The starting design is an antibody Fv that sits against a helix and a neighbouring strand of a bacterial Asp23/Gls24 family envelope stress response protein. All structures and binding outcomes here are computed predictions, and none is an experimental measurement.

Target sequence: MKKSAIEGFVGEKVKENDYLKNSKIAVSLFKNKIKIDIKGEIIPRVEVAQKAQVLEQEIIEGLKSFFGLEHTVKLKVKVNTLSKDDNPKRQRVM

Starting design: VH: EVTLKESGPALVKPTQTLTLTCTFSGFSLDNLLVGVGWIRQPPGKALEWLANIYFGDQKVVNPSLKNRLTISKDTSKNQVVLTMTNMDPVDTATYYCARIGKLYFDVWGQGTMVTVSS VL: DIQMTQSPSSLSASVGDRVTITCLASEDINKLLAWYQQKPGKAPKLLIYYASTLQSGVPSRFSGSGSGTDYTLTISSLQPEDFATYYCQQSDNALWTFGGGTKVEIK

Predicted starting complex, target first:
């Protein structure tokens, strides 16, 4: 299994979520484990953590369904808050 | 090894404020996918979800307790604090803190008994 | 918010019986459902998440199924240590809710 295919799949799942801006994805493959590190920028909203955890479940299920992987998935989503200069104003009003 | 432990037990008089501290180890609130929740259970009754807290000050509180319940964290101490105002005898319960992972409570504290009586 | 209706509220069964517990959600929860086991005097323990995925260390006699609004926990051959109360819990939205519980008593 090539990590580039996994990175492509994860990239598409992250891209479907508008709350993570400027994301970067790194995948590390091990015998029994896949580590996925996502770094990005968020606009703080009350539901962002819930949505990130839903994304995690979607990634786990997709790796199982599309790639047949049964590895333990270790996903982390680390974020910085967008600065005022980079922050879309409409999302902060919510 | 992941562990969580609630402060207490506590005996509280009606109208007083309850403060519970969850001290955890083996993980950190350092990304959006990890959180800590509070759940209570009156003697002989069902589990009731109280509140969740995550990285980045993301918080959700049970709407039925919205004006009484505050949740906060001190990540440098690996602690989460639950505060509940205007306690009443119906709030007598075992209070648990638990780690949130994959949208579920995957590791629980042992629980602490909170008794509200005059 | 999403209400979870769990049935039955209690049951008695013999060792070796197949036990089925159901949980009905008031709306589609997209398999975002967990099952917990709680023995008397103990904290709950996660058994199953995402409707059907077994938590590590949970015996294979436990299984979960369902989609949409209807979810089921099955114990294929009840053991004496399975005397407990079982709870479902949804996490489809940020306001998490538990079912009312099912008490399983061993005859």

Binder residues carry H: for the heavy chain or L: for the light chain, and target residues have no prefix. Numbering runs sequentially along each chain and follows no antibody scheme.

CDR-H1 spans strand and helix, with H:N31, H:L32 and H:L33 between them covering L75, K76, V77, V79, A52, Q53 and E56. Along the helix, H:Y54 meets A49, CDR-L3 gathers around Q50, H:L103 lies on Q53 and V54, H:K102 touches I60, and L:Y50 rests on Q57 and E61. Each design is compared with its parent, the best design up to that point.

The first design combines H:L33S with H:Q58G and is predicted to diminish binding sharply. In the parent, H:L33 fits between helix and strand, while H:Q58 in CDR-H2 only grazes the stretch from R45 to A49. The variant cannot be placed reliably on the target. Trading leucine for a small polar serine plausibly costs hydrophobic packing, but the two mutations are not separated.

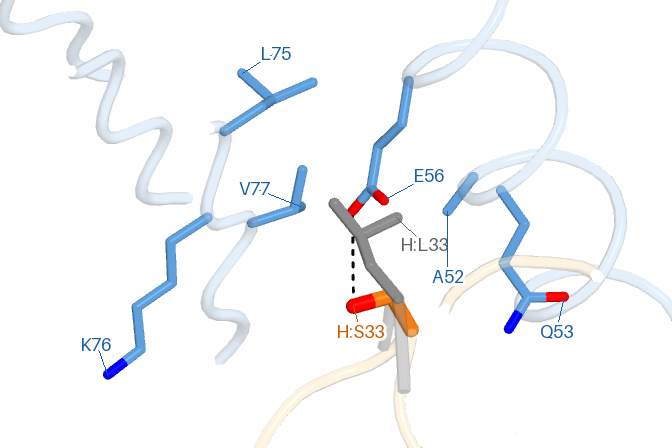
H:L33S beside A52, Q53, E56 and L75 to V77, with the old side chain in gray, the new one in orange and target residues in blue. Here and below, any dashes link polar atoms that lie close in one sampled model; some don't hold up in repeat predictions, and the text doesn't count them.

With H:Y54L and H:L103F, predicted affinity decreases steeply. The parent's H:Y54 leans on A49, and H:L103 in CDR-H3 covers Q53 and V54 while its backbone hydrogen-bonds to Q53. No dependable binding mode emerges for the variant. Either the missing tyrosine ring or a phenylalanine too bulky for the helix surface could be responsible.

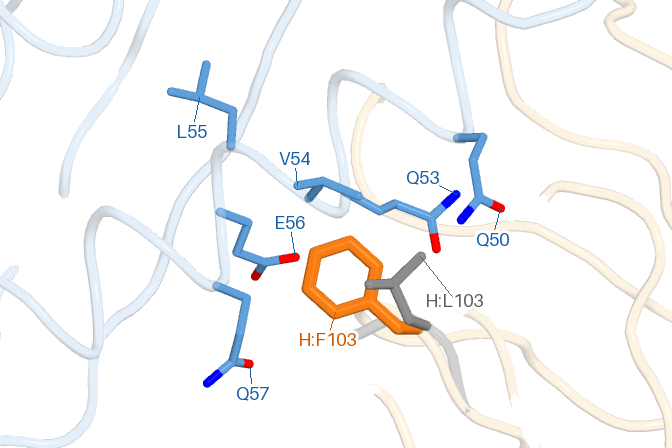
H:L103F laid onto the parent's pose, near Q50 and Q53 to Q57.

H:Q58W is expected to reduce affinity greatly. The glutamine makes only glancing contact with R45 to A49, where a loop enters the helix, and with tryptophan the Fv's position becomes uncertain. A large rigid ring may simply not fit at this edge.

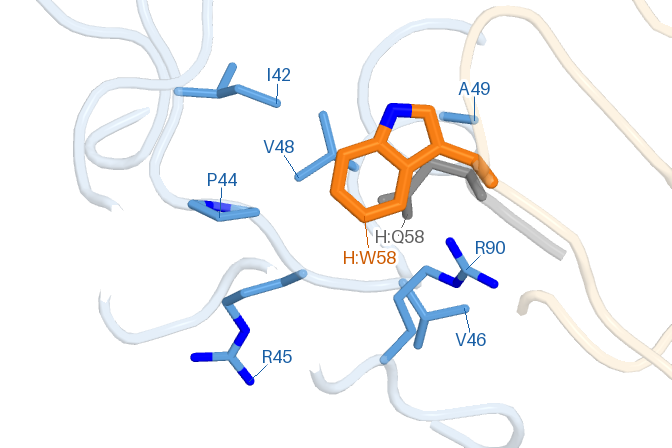
H:Q58W with I42, P44, R45, V46, V48 and A49.

Pairing H:L32K with L:N93G brings a large decrease in predicted affinity. H:L32 nestles against A52, V77 and V79 and shares a backbone hydrogen bond with V77, whereas L:N93 just brushes Q50. The variant yields no trustworthy complex. A charge on this nonpolar patch is a likely cause, though glycine could also loosen CDR-L3.

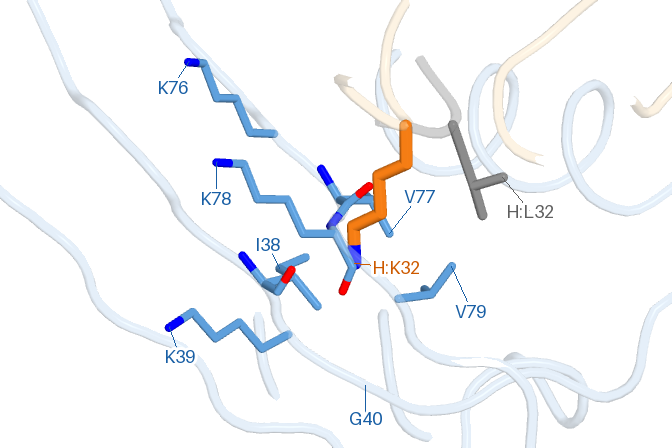
H:L32K overlaid on the parent's pose, with I38 to G40 and K76 to V79.

Together, L:S91Q and L:W96H are predicted to diminish binding severely. Both CDR-L3 positions hydrogen-bond to Q50 in the parent, L:S91 through its backbone. The new contacts cannot be read because the placement is unreliable. A longer side chain at one position or a smaller ring at the other may disturb the fit around Q50.

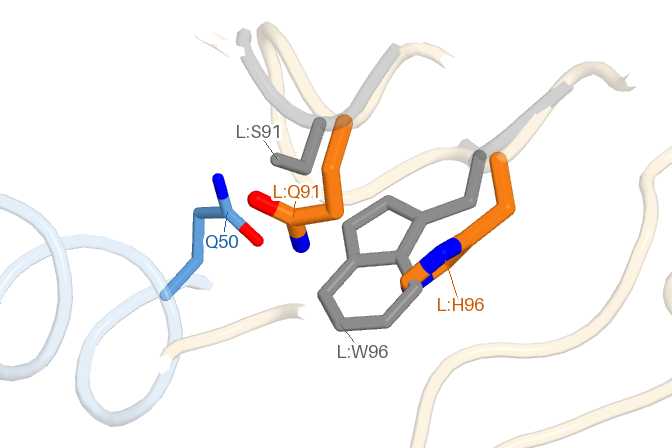
L:S91Q and L:W96H around Q50, laid onto the parent's pose.

L:L32Y, in CDR-L1, is predicted to boost binding. Leucine scarcely reaches V54 and Q57, but tyrosine lies against both, probably because its longer, flat side chain closes a gap to the helix. The gain comes even though H:K102 loses contact with I60. This design becomes the parent.

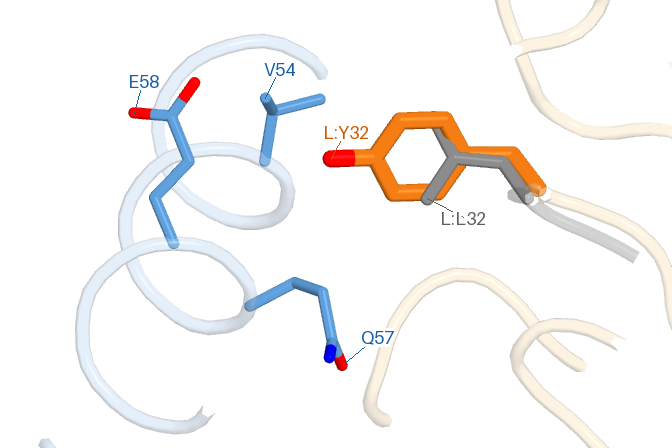
L:L32Y next to V54, Q57 and E58.

Predicted affinity increases with L:A94H, in CDR-L3. Alanine touches only Q50, while histidine keeps that contact and adds V46 and E47. The ring appears to extend the interface over the start of the helix, and its polar character may suit the partly charged surface there. The mutation is carried forward.

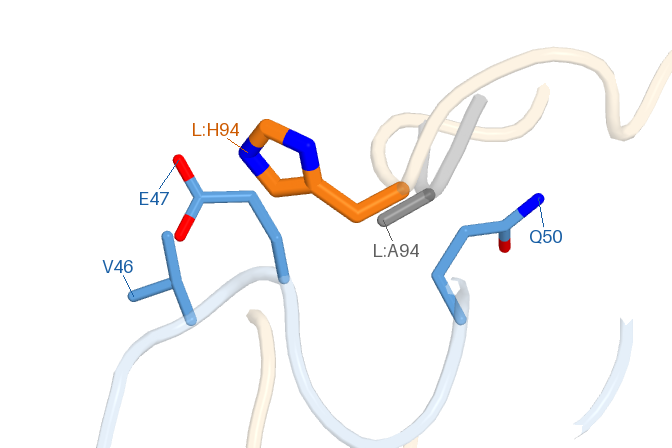
L:A94H next to V46, E47 and Q50.

H:N31L is expected to reduce affinity by a wide margin. The asparagine lies along K76 and V77 and hydrogen-bonds to the V77 backbone, and without it the Fv finds no convincing position. Leucine is similar in size but has no amide, which suggests that polar bonding to the strand matters here.

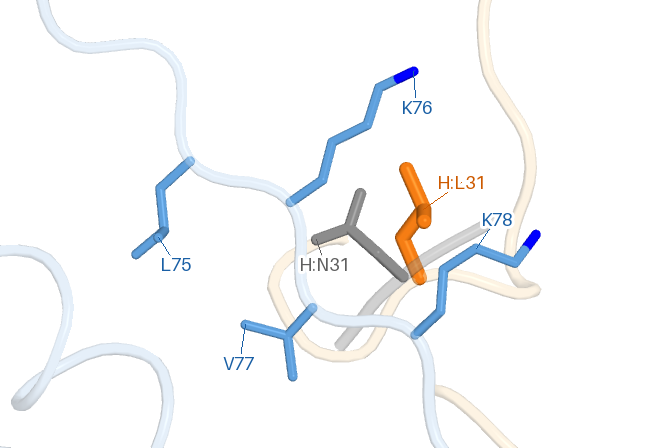
H:N31L beside L75, K76, V77 and K78.

With L:Y50P, in CDR-L2, predicted affinity decreases. Tyrosine covers Q57 and E61, whereas proline has no lasting contact with the target. The hydrogen bond from H:L103 to Q53 and the contact of L:Y32 with V54 also disappear, so proline's constrained backbone may be unsettling the neighbouring loops.

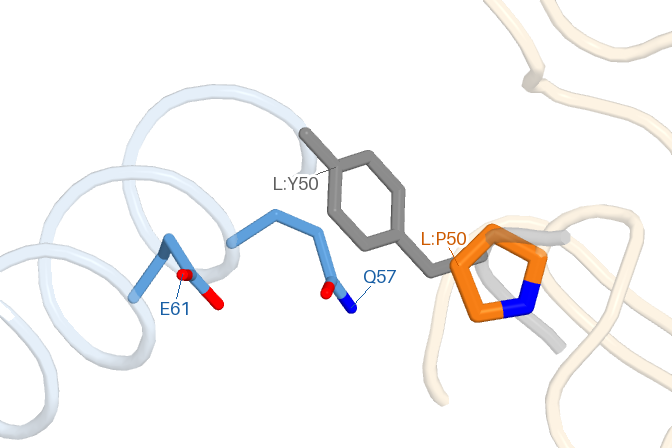
L:Y50P with Q57 and E61.

H:L33D is predicted to diminish binding drastically. The leucine bridges A52, Q53 and E56 on the helix and L75 to V77 on the strand, while the aspartate variant has no reliable placement. A carboxylate is probably costly to bury among these nonpolar side chains, and E56 may repel it.

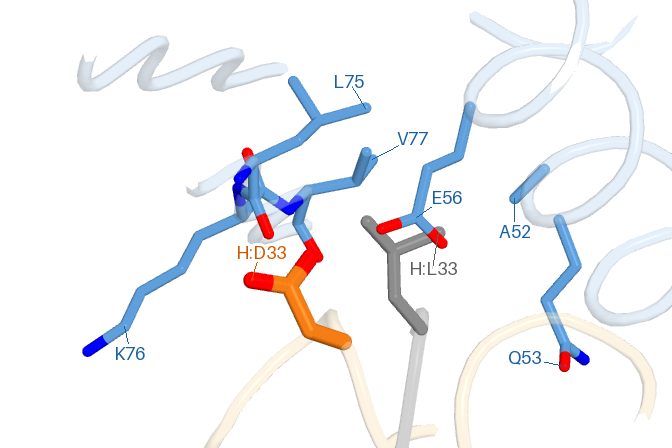
H:L33D overlaid on the parent's pose, among A52, Q53, E56 and L75 to V77.

H:Y104R, in CDR-H3, is expected to enhance affinity. Neither tyrosine nor arginine touches the target consistently, so the contacts do not explain the gain. An indirect effect on loop shape or overall charge is possible. The mutation joins L:L32Y and L:A94H in the parent.

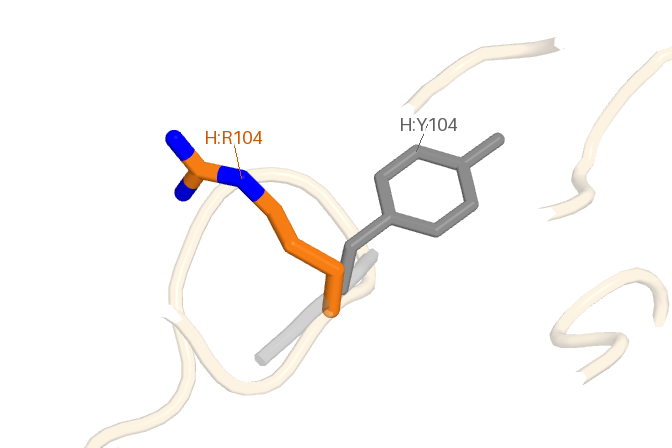
H:Y104R, with no target residue near enough to be drawn.

When H:L33V is combined with L:D92G, predicted affinity increases. Valine retains A52, Q53 and L75 but gives up leucine's contacts with E56, K76 and V77. Nearby, H:N31 gains a hydrogen bond to the L75 backbone and loses its packing against V77. In CDR-L3, glycine skims Q50 just as aspartate does. A smaller hydrophobic residue may let CDR-H1 settle better along the strand, but neither mutation can take the credit alone. Both are kept.

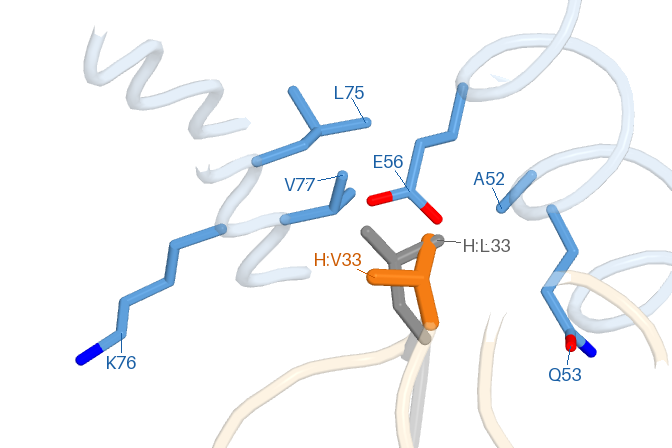
H:L33V among A52, Q53, E56 and L75 to V77.

L:Y50W leaves predicted affinity essentially unchanged. Tryptophan rests on Q57 and E61 as tyrosine does, so the larger ring seems to add little. A salt bridge between H:K102 and E56, present in the parent, is lost without evident net cost. The parent keeps its tyrosine.

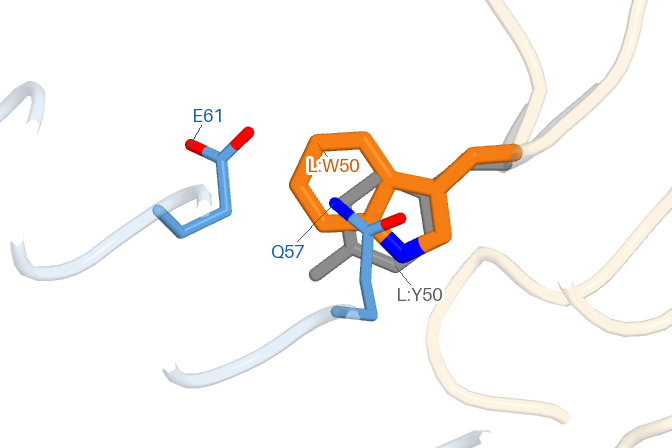
L:Y50W with Q57 and E61.

The design carrying H:N31D and H:Y54L is expected to reduce affinity sharply. In the parent, H:N31 hydrogen-bonds to the backbone of L75 and V77 and touches K76, while H:Y54 meets A49. The variant's binding mode is unresolved. Aspartate lacks asparagine's side-chain hydrogen-bond donor, but H:Y54L also appears in an earlier unfavorable pair, so either could be to blame.

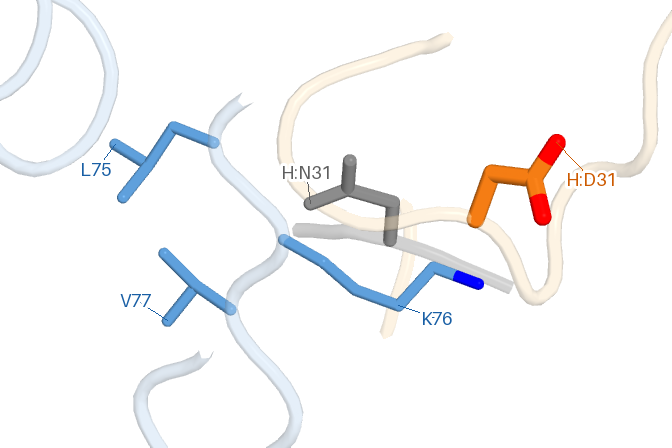
H:N31D laid onto the parent's pose, beside L75, K76 and V77.

With H:N31P, predicted affinity decreases greatly. Asparagine's bonds to L75 and V77 and its contact with K76 give way to no persistent contact, and the salt bridge from H:K102 to E56 goes too. Proline cannot donate a hydrogen bond and may also distort CDR-H1. All the replacements tried here lack the side-chain amide, which points to that group as important.

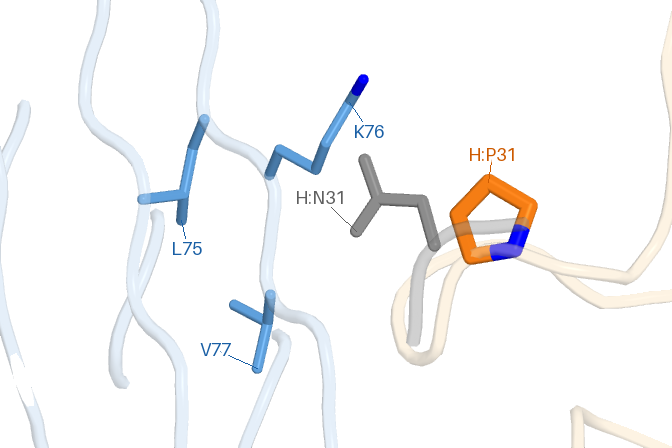
H:N31P beside L75, K76 and V77.

L:Y50A is predicted to leave binding about the same. Alanine no longer reaches Q57 or E61. Elsewhere, H:V33 picks up E56, and H:K102 exchanges its E56 salt bridge for contact with Q57, shifts that may compensate. Since the ring is dispensable, the penalty for L:Y50P more likely comes from proline's geometry than from losing tyrosine. The parent is retained.

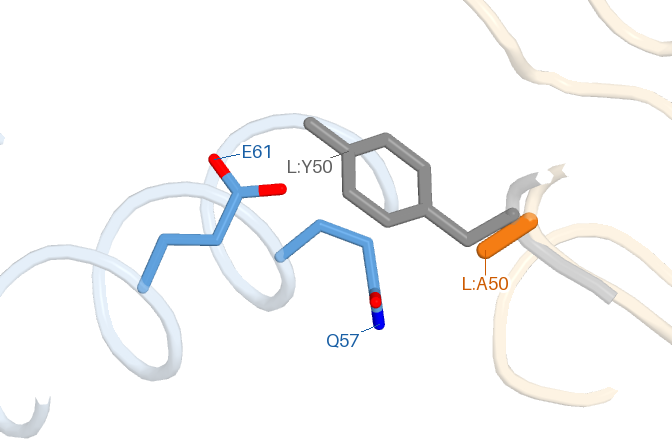
L:Y50A with Q57 and E61.

The best design overall carries H:L33V, H:Y104R, L:L32Y, L:D92G and L:A94H. Its predicted affinity is far higher than the starting design's, and its interface is modelled with confidence.

Final design: VH: EVTLKESGPALVKPTQTLTLTCTFSGFSLDNLVVGVGWIRQPPGKALEWLANIYFGDQKVVNPSLKNRLTISKDTSKNQVVLTMTNMDPVDTATYYCARIGKLRFDVWGQGTMVTVSS VL: DIQMTQSPSSLSASVGDRVTITCLASEDINKYLAWYQQKPGKAPKLLIYYASTLQSGVPSRFSGSGSGTDYTLTISSLQPEDFATYYCQQSGNHLWTFGGGTKVEIK

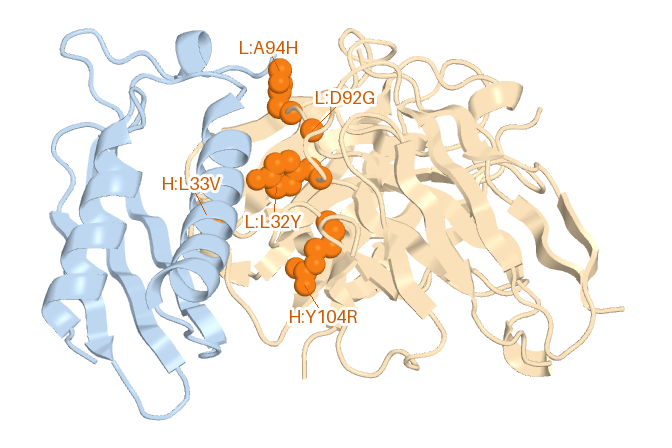
The final complex, with the target in pale blue, the binder in pale orange and side chains that differ from the start as orange spheres.

Against this target, the predictions favor a binder that grips the strand and the helix together. On the strand they favor an amide at H:N31 to bond with the backbone of L75 and V77, and a hydrophobic side chain at H:L32 against A49, A52, V77 and V79. An aliphatic residue such as H:V33 suits the seam between the two elements.

Along the helix, the favored arrangement has L:W96 and the backbones of L:S91 and L:N93 hydrogen-bonding to Q50, H:L103 on Q53 and V54, and H:Y54 on A49, although these positions are only varied in pairs. Rings that extend the contact surface help, namely L:Y32 over V54 and Q57 and L:H94 over V46, E47 and Q50. H:R104 is preferred to tyrosine for reasons the contacts do not show, and L:Y50 can give way to either alanine or tryptophan.

The predictions disfavor removing the H:N31 amide, putting charge into the hydrophobic part of CDR-H1, replacing H:Q58 with a bulky tryptophan, and placing proline at L:Y50.